# Fitting a nanobody to a bacterial receiver domain

How can one binding surface cover greasy side chains while accommodating the acids and bases right beside them? That is the problem posed by a largely helical site on a response regulator receiver domain-containing protein from Devosia psychrophila. All structures and binding effects described here are computed, and none is measured.

The target, possibly one domain of the full protein: MNRARPPQILGPGLTPIILILQNERLYADYLEQMFIELGFTVGGAFCTAGDAKRWLVDHEPDVAVIDAEVQDGDCIELARRLKAHHVPFVVYSTVTPVGKPAHPLLNTGDFLKKPANQTALLASVKGALHAS

The starting nanobody: QVQLQESGGGLVQAGGSLRLSCAASGRGFYSSDAGWFRQAPGKEREFVAAITSSGGQGNYADSVKGRFTISRDNAKNTVYLQMNSLKPEDTAVYYCAASVKTKGKKAKLYWGQGTQVTVSS

Folding the sequences together gives this model.
Amino acid sequence: MNRARPPQILGPGLTPIILILQNERLYADYLEQMFIELGFTVGGAFCTAGDAKRWLVDHEPDVAVIDAEVQDGDCIELARRLKAHHVPFVVYSTVTPVGKPAHPLLNTGDFLKKPANQTALLASVKGALHAS
Amino acid sequence: QVQLQESGGGLVQAGGSLRLSCAASGRGFYSSDAGWFRQAPGKEREFVAAITSSGGQGNYADSVKGRFTISRDNAKNTVYLQMNSLKPEDTAVYYCAASVKTKGKKAKLYWGQGTQVTVSS
């Protein structure tokens, strides 16, 4: 029996590449497994902005899910790079921007408060991909 | 290879308490981050709590904050979830998970088989 085809998010023959950056290793690995099962290629699941930036030197994701802060600090510079390269992103974080947003560049991506269920996270990622 | 075995589930009345255990066997658990997820019938699996390998920081879903406490005993290779003030909405299969590095390989996420928690009103 052939396995079911993954969802076609980008069109026939294209598998979207997602970059994952989350503060906690367990959660980053959980998201990696989840997005693979949803039909994405995971370019990387990182816990530091530095590792994500090194990966971006040679690779281009279709979408990113980033925390507002990770093990080596805030993600402001990473968000600037993603925007400059037209990579849509979702800020997926416990930090609520009401009253004290993390930074205007982080606010150029969609925000989803952690934790969210798989349906809500996928919807946000699809929304970001569609708007780009 | 790491194997995770949950225990401590069962039937409890609302307002009651249960303590879940997740015993790990195999190499590398002491350096793992570990946690708990849950899945109610007809619903998606959701994050409950996580603890780093050092044991110092627990993170919790908003729905369980203040009621659940995650802890670990690295001498026993075990992670615990103390669940207090249980509500019918906490009814689910609870899964232990661990992100474990294998020698010379990328960290992998391992799952237990799950333990049923049922909270009656």
């Amino acid at each position: 029996m052939n396995r079911a085809r993954p969802p076609q998010i980008l069109g026939p023959g294209l598998t979207p590449i997602i970059l994952i950056l989350q503060n906690e290793r367990l959660y980053a690995d959980y998201l990696e497994q989840m997005f693979i099962e949803l039909g994405f290629t995971v370019g990387g699941a990182f816990c530091t902005a530095g590792d994500a930036k090194r990966w971006l030197v040679d690779h281009e994701p279709d979408v990113a899910v980033i925390d507002a802060e990770v093990q080596d600090g805030d993600c402001i510079e990473l968000a600037r790079r993603l925007k400059a390269h037209h990579v849509p992103f979702v800020v997926y974080s416990t930090v609520t921007p009401v009253g004290k947003p993390a930074h205007p560049l982080l606010n150029t991506g969609d925000f989803l408060k952690k934790p969210a269920n798989q349906t809500a996270l996928l919807a946000s990622v699809k929304g970001a991909l569609h708007a780009s | 290879q790491v194997q995770l075995q949950e225990s401590g589930g069962g039937l409890v009345q609302a307002g009651g308490s249960l303590r879940l255990s997740c015993a790990a066997s195999g190499r590398g658990f002491y350096s793992s981050d570990a946690g708990w997820f849950r899945q109610a019938p007809g619903k998606e699996r959701e994050f409950v709590a996580a603890i780093t390998s050092s044991g110092g920081q627990g993170n919790y879903a908003d729905s369980v904050k203040g009621r659940f406490t995650i802890s670990r005993d690295n001498a026993k290779n075990t992670v615990y979830l103390q669940m207090n003030s249980l509500k019918p909405e906490d009814t689910a299969v609870y899964y232990c998970a661990a992100s474990v590095k294998t020698k010379g390989k990328k960290a992998k996420l391992y799952w237990g088989q799950g333990t049923q928690v049922t909270v009656s009103s």

Numbering is sequential along each chain and follows no antibody scheme. At the start, the nanobody's framework residues F37 and W111 lie against target Y30, and F47 against target Y27 and P115. Binder E44 hydrogen-bonds to target Q118 and T119, and binder D62 forms a salt bridge with target K113.

Each mutant is built on, and compared with, the best design so far, called the incumbent. Edited positions always belong to the binder.

## Around the target's L26

Could G35S+A98Y+L109F cost the binder some of its grip on the target?

Prediction: Yes, the grip loosens greatly. G35 in CDR1 and A98 in CDR3 originally graze target L26, while L109 in CDR3 rests on target Y30. The mutant has no reliable modelled pose. Every edit adds bulk, so crowding is plausible, but none can be singled out.

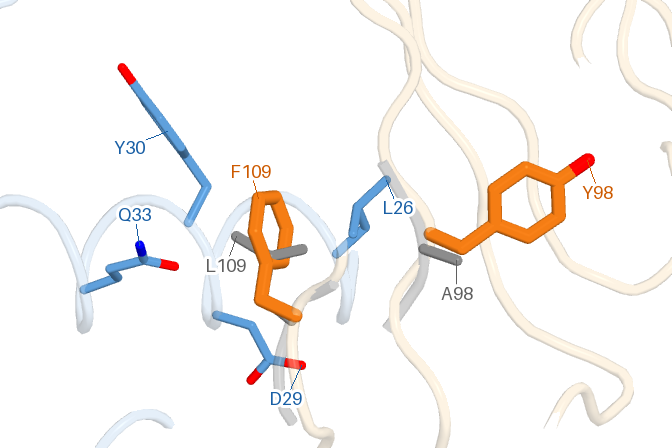
L109F and A98Y near target L26, D29, Y30 and Q33, with old side chains gray, new ones orange and target residues blue. Here and below, any dashes link polar atoms that lie close in one sampled model; only those that persist from model to model count as bonds in the text.

Does A50L strengthen or weaken the complex?

Prediction: It strengthens it greatly. A50 in CDR2 hardly reaches target L26, whereas leucine packs against both L26 and target E24. Binder N59 stops packing on E24 but keeps its hydrogen bond. The longer nonpolar side chain probably fills space that alanine leaves empty, and this mutant becomes the incumbent.

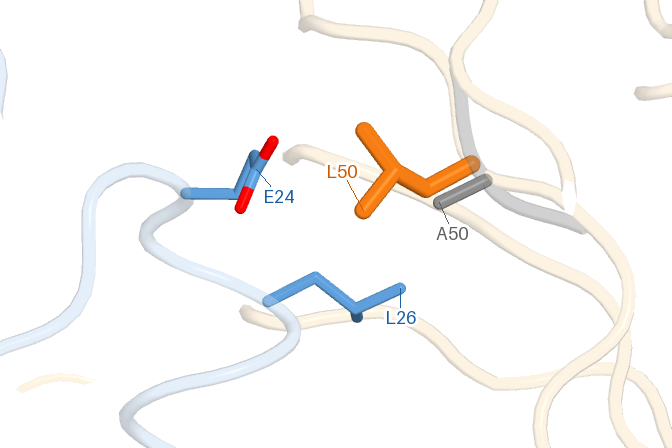
A50L beside target E24 and L26.

What does D33E+A107R+L109S do to the strength of the complex?

Prediction: It weakens it sharply, leaving no dependable pose. In the incumbent, D33 in CDR1 skims target R25 and L26, A107 in CDR3 skims target R25 and D29, and L109 covers target D29 and Y30. Serine may give up that cover, and arginine may repel R25.

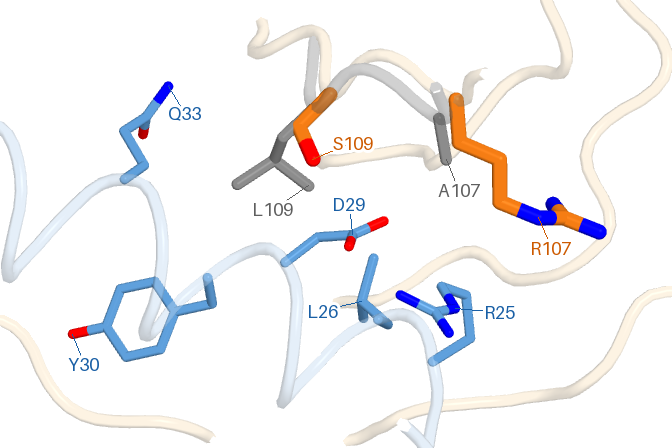
L109S and A107R laid onto the earlier design's pose, with target R25, L26, D29, Y30 and Q33.

## The target's charged E24, R25 and D29

In which direction does L50M+N59K+A107Y move binding?

Prediction: Upward, with a clear improvement. M50 keeps leucine's contacts and also reaches target Y27. In CDR2, K59 turns a hydrogen bond to target E24 into a salt bridge, and Y107 packs on target R25, which alanine only brushes. Binder K106 loses its salt bridge to target E32. A flexible nonpolar chain, a complementary charge and a ring against arginine all make chemical sense, though their shares of the gain are unknown. All three edits pass into the new incumbent.

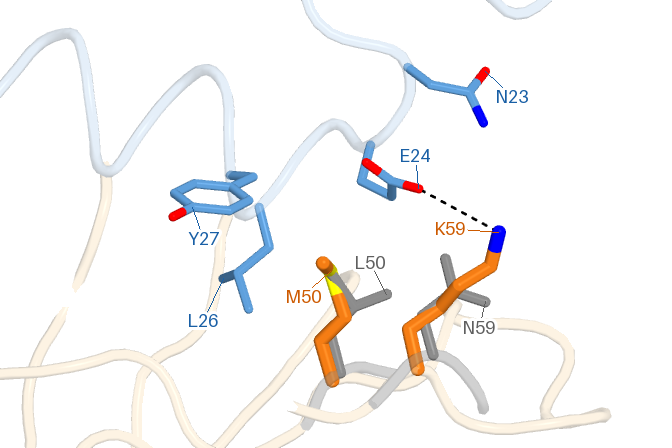
L50M and N59K with target N23, E24, L26 and Y27.

Where does D33I+A34Y+K59L stand relative to the incumbent?

Prediction: Far behind it. I33 packs on target R25, but Y34 in CDR1 touches target L26 as faintly as alanine does, and L59 cannot form the salt bridge to target E24. The pairing of binder D62 with target K113 also disappears, as does M50's contact with target Y27. Added packing elsewhere seems not to repay these losses.

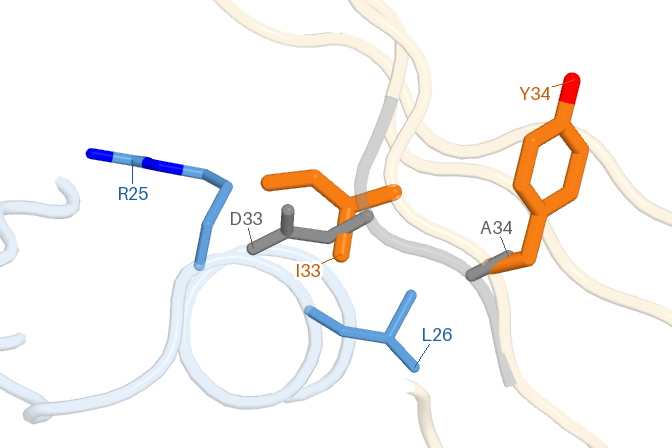
D33I and A34Y near target R25 and L26.

Does S99D tend to improve or spoil binding?

Prediction: It seems to do neither. S99 in CDR3 packs on target R25 and L26 and hydrogen-bonds to target D29. Aspartate forms a salt bridge with R25, as binder D33 now does too, but it loses the hydrogen bond and puts negative charge beside D29. Attraction and repulsion may cancel, and the incumbent keeps its serine.

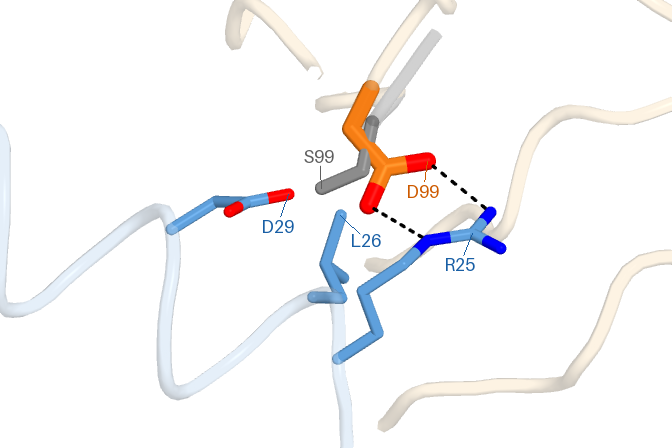
S99D among target R25, L26 and D29.

## CDR1 and CDR3 against the target helix

Could D33L+A34I+L109Q loosen the binder's hold?

Prediction: Yes, severely, and no convincing pose emerges. D33 and A34, both in light contact with target L26, become bulky and nonpolar, while L109 turns polar where it lies on target D29 and Y30. Either crowding in CDR1 or poorer cover for the tyrosine could be responsible.

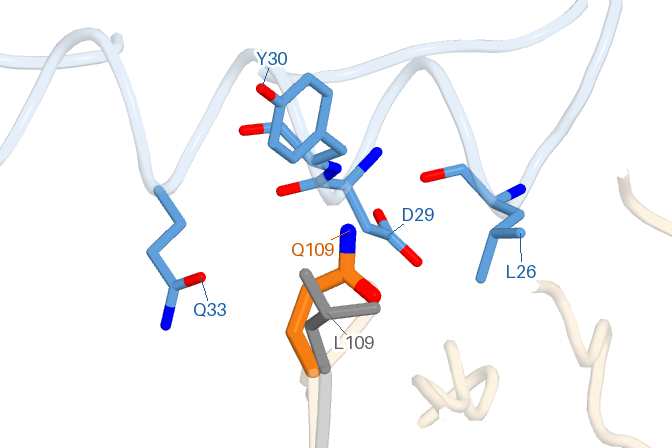
L109Q laid onto the earlier design's pose, with target L26, D29, Y30 and Q33.

Is the complex stronger or weaker with S99Y?

Prediction: Much weaker. This edit alone leaves the binder without a reliable pose. Serine sits against target R25 and L26 while hydrogen-bonding to target D29, in a space that is probably too tight for a tyrosine ring.

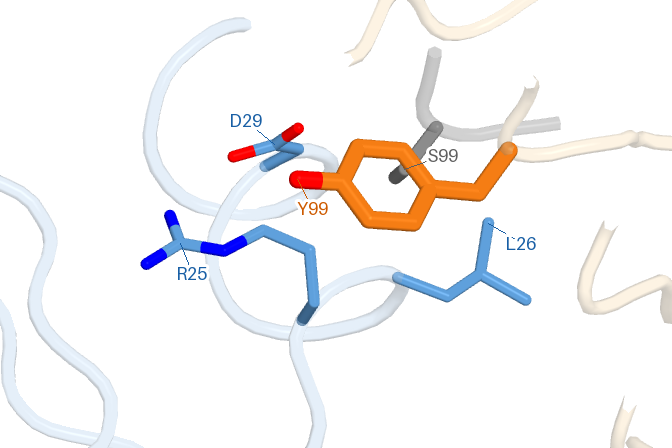
S99Y with target R25, L26 and D29.

What effect does A98E+S99K+Y107I have on the complex?

Prediction: It weakens it greatly, and the pose becomes uncertain. A98E brings charge next to nonpolar target L26, and Y107I removes the ring from target R25. Lysine at 99 might pair with target D29, but it is much longer than serine and would also neighbor the positive R25. Any of these could contribute.

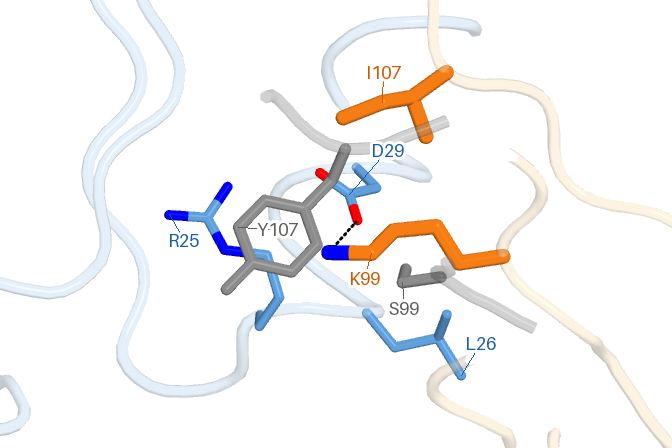
S99K and Y107I with target R25, L26 and D29.

Which way does binding shift with D33V?

Prediction: Downward, by a clear margin. Valine packs on target R25 and L26, which aspartate only grazes, and binder K105 gains a salt bridge to target D51, though close to the like-charged target R54. Meanwhile, binder D62 loses its bridge to target K113, and S99 its packing on L26. Aspartate may offer a useful negative charge near R25, or valine may shift how the binder sits.

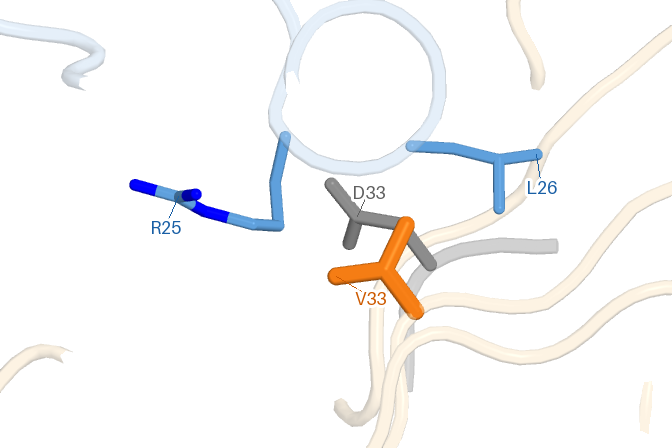
D33V beside target R25 and L26.

How does A34M+K101Q+Y107I compare with the incumbent?

Prediction: It falls far behind. M34 still only brushes target L26, position 101 in CDR3 has no lasting target contact before or after, and I107 packs on target R25 as tyrosine does. Binder K59 adds packing on target E24, while M50 loses target Y27 and S99 loses R25. These modest changes do not readily explain so large a drop.

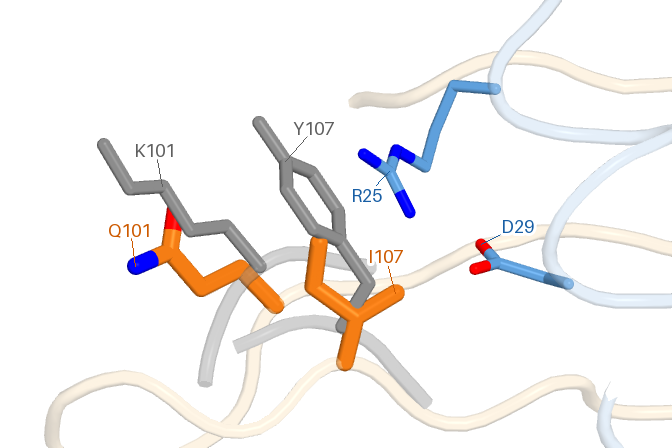
Y107I and K101Q with target R25 and D29.

Is K59L+Y107F+L109Y likely to improve binding or spoil it?

Prediction: It spoils it badly. L59 exchanges the salt bridge to target E24 for packing on target Y27 and P115, and F107 stays on target R25. Y109 lies against target L26, D29 and Q33 but lacks leucine's contact with target Y30. Binder W111 also comes off Y30, and M50 off Y27. Despite new hydrogen bonds from binder D33 to the target backbone, losing the charge pair and this aromatic packing appears costly.

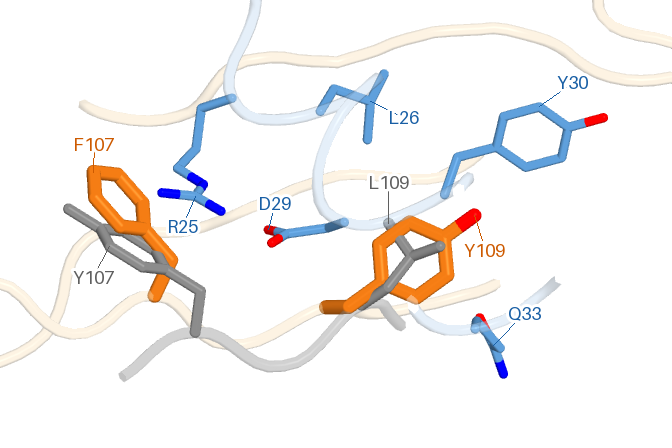
L109Y and Y107F with target R25, L26, D29, Y30 and Q33.

## Binder positions facing the target's R25 and L26

Might G35K cost the binder some grip?

Prediction: Yes, a great deal, with no trustworthy pose remaining. Glycine lies just within reach of target L26 and has no side chain to accommodate. Lysine probably forces both bulk and charge into a close, nonpolar spot.

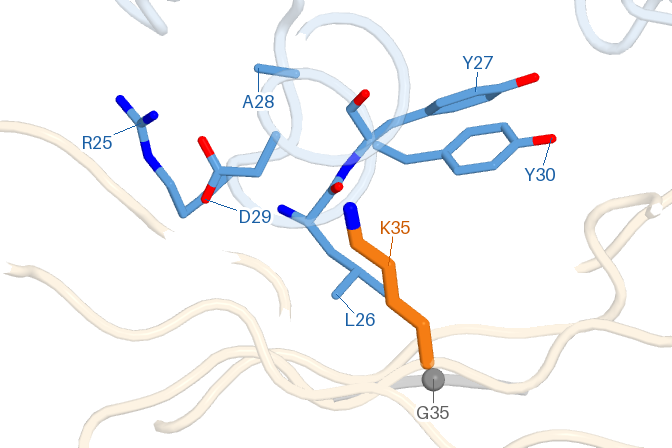
G35K laid onto the earlier design's pose, with target R25, L26, Y27, A28, D29 and Y30.

Does G35E+K59H+L109Y make the complex stronger or weaker?

Prediction: Far weaker, again without a settled pose. Glutamate replaces the glycine near target L26, mostly neutral histidine replaces the lysine paired with target E24, and tyrosine replaces the leucine on target D29 and Y30. The result fits a lack of room at position 35, though the other edits may matter too.

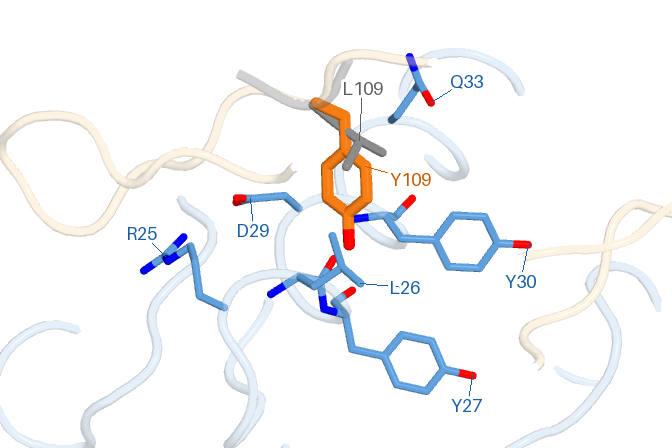
L109Y laid onto the earlier design's pose, with target R25, L26, Y27, D29, Y30 and Q33.

What does D33A+Y107I+K108E do to binding strength?

Prediction: It reduces it greatly. A33 packs on target R25 and L26 more than aspartate does, I107 remains on R25, and position 108 in CDR3 makes no steady target contact with either charge. The contacts leave the decline unexplained, although R25 does lose both a nearby acid and an aromatic partner.

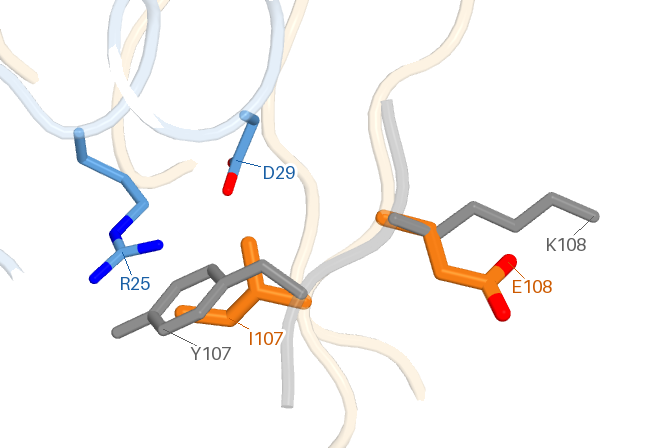
Y107I and K108E with target R25 and D29.

Does D33A+S99L+Y107I send binding up or down?

Prediction: Steeply down, and the mutant cannot be placed with confidence. All three original side chains lie by target R25, and all become aliphatic. Leucine also cannot make serine's hydrogen bond to target D29. This charged patch may be poorly served by purely nonpolar partners.

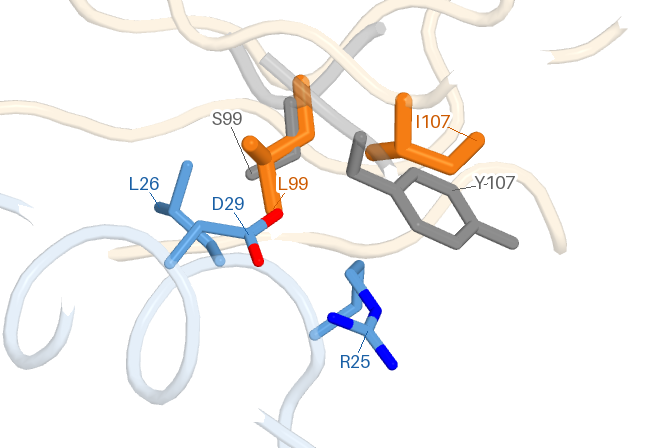
S99L and Y107I laid onto the earlier design's pose, with target R25, L26 and D29.

Where does G35A+S99G+Y107R rank against the incumbent?

Prediction: Far below it, with no credible pose. Alanine adds a methyl group near target L26, glycine removes the hydroxyl that bonds to target D29, and arginine replaces the ring on target R25 with a like charge. Each is a plausible liability, but their effects cannot be separated.

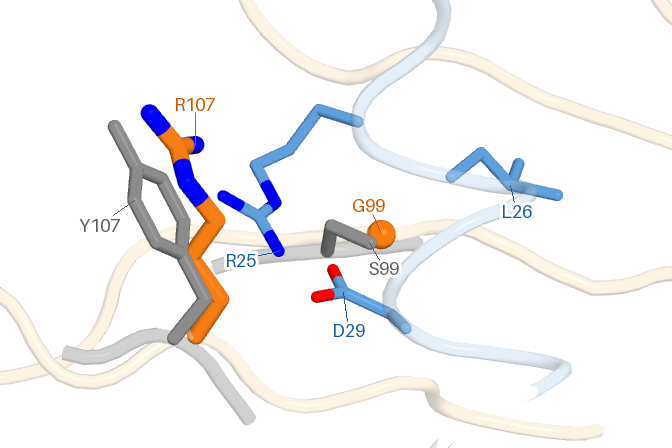
Y107R and S99G with target R25, L26 and D29.

## The interface as a whole

The best design overall is the incumbent, which carries A50M+N59K+A107Y relative to the start. It is predicted to bind far better than the starting nanobody, and its modelled interface is confident.

Its sequence: QVQLQESGGGLVQAGGSLRLSCAASGRGFYSSDAGWFRQAPGKEREFVAMITSSGGQGKYADSVKGRFTISRDNAKNTVYLQMNSLKPEDTAVYYCAASVKTKGKKYKLYWGQGTQVTVSS

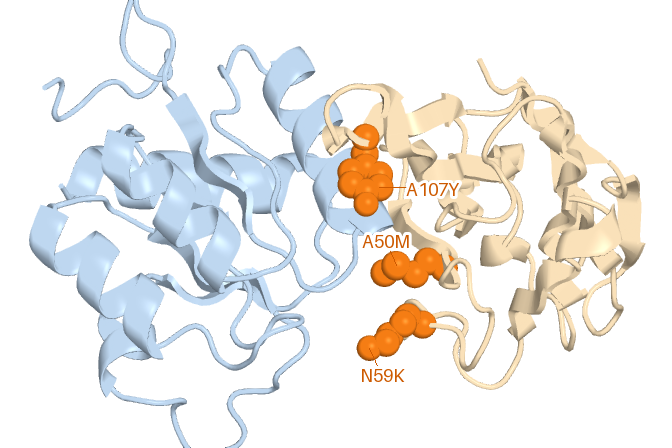
The final complex, with the target pale blue, the binder pale orange and side chains that differ from the start as orange spheres.

The predictions favor a sizeable nonpolar side chain at binder position 50, against target E24 and L26. Leucine there gives the only gain traced to a single edit, and methionine also reaches target Y27. Lysine at 59 for target E24 and tyrosine at 107 for target R25 are favored as a set with that methionine.

Position 99 appears to need a small polar residue between target R25 and D29, with serine and aspartate about equal. The predictions also favor keeping G35 and D33, and more tentatively A34, A98 and L109, which are only ever changed alongside other positions.

The framework supplies the rest of the modelled interface and is never edited. Binder F37 and W111 join L109 around target Y30, F47 rests on target P115, E44 hydrogen-bonds to target Q118 and T119, and D62 pairs with target K113.

The predictions argue against adding a side chain at 35, putting bulk at 99, swapping the acid at 33 for a nonpolar group, or giving up the charge pair with target E24. Extra packing helps where there seems to be room for it, as at 50, but is not enough by itself to improve predicted binding.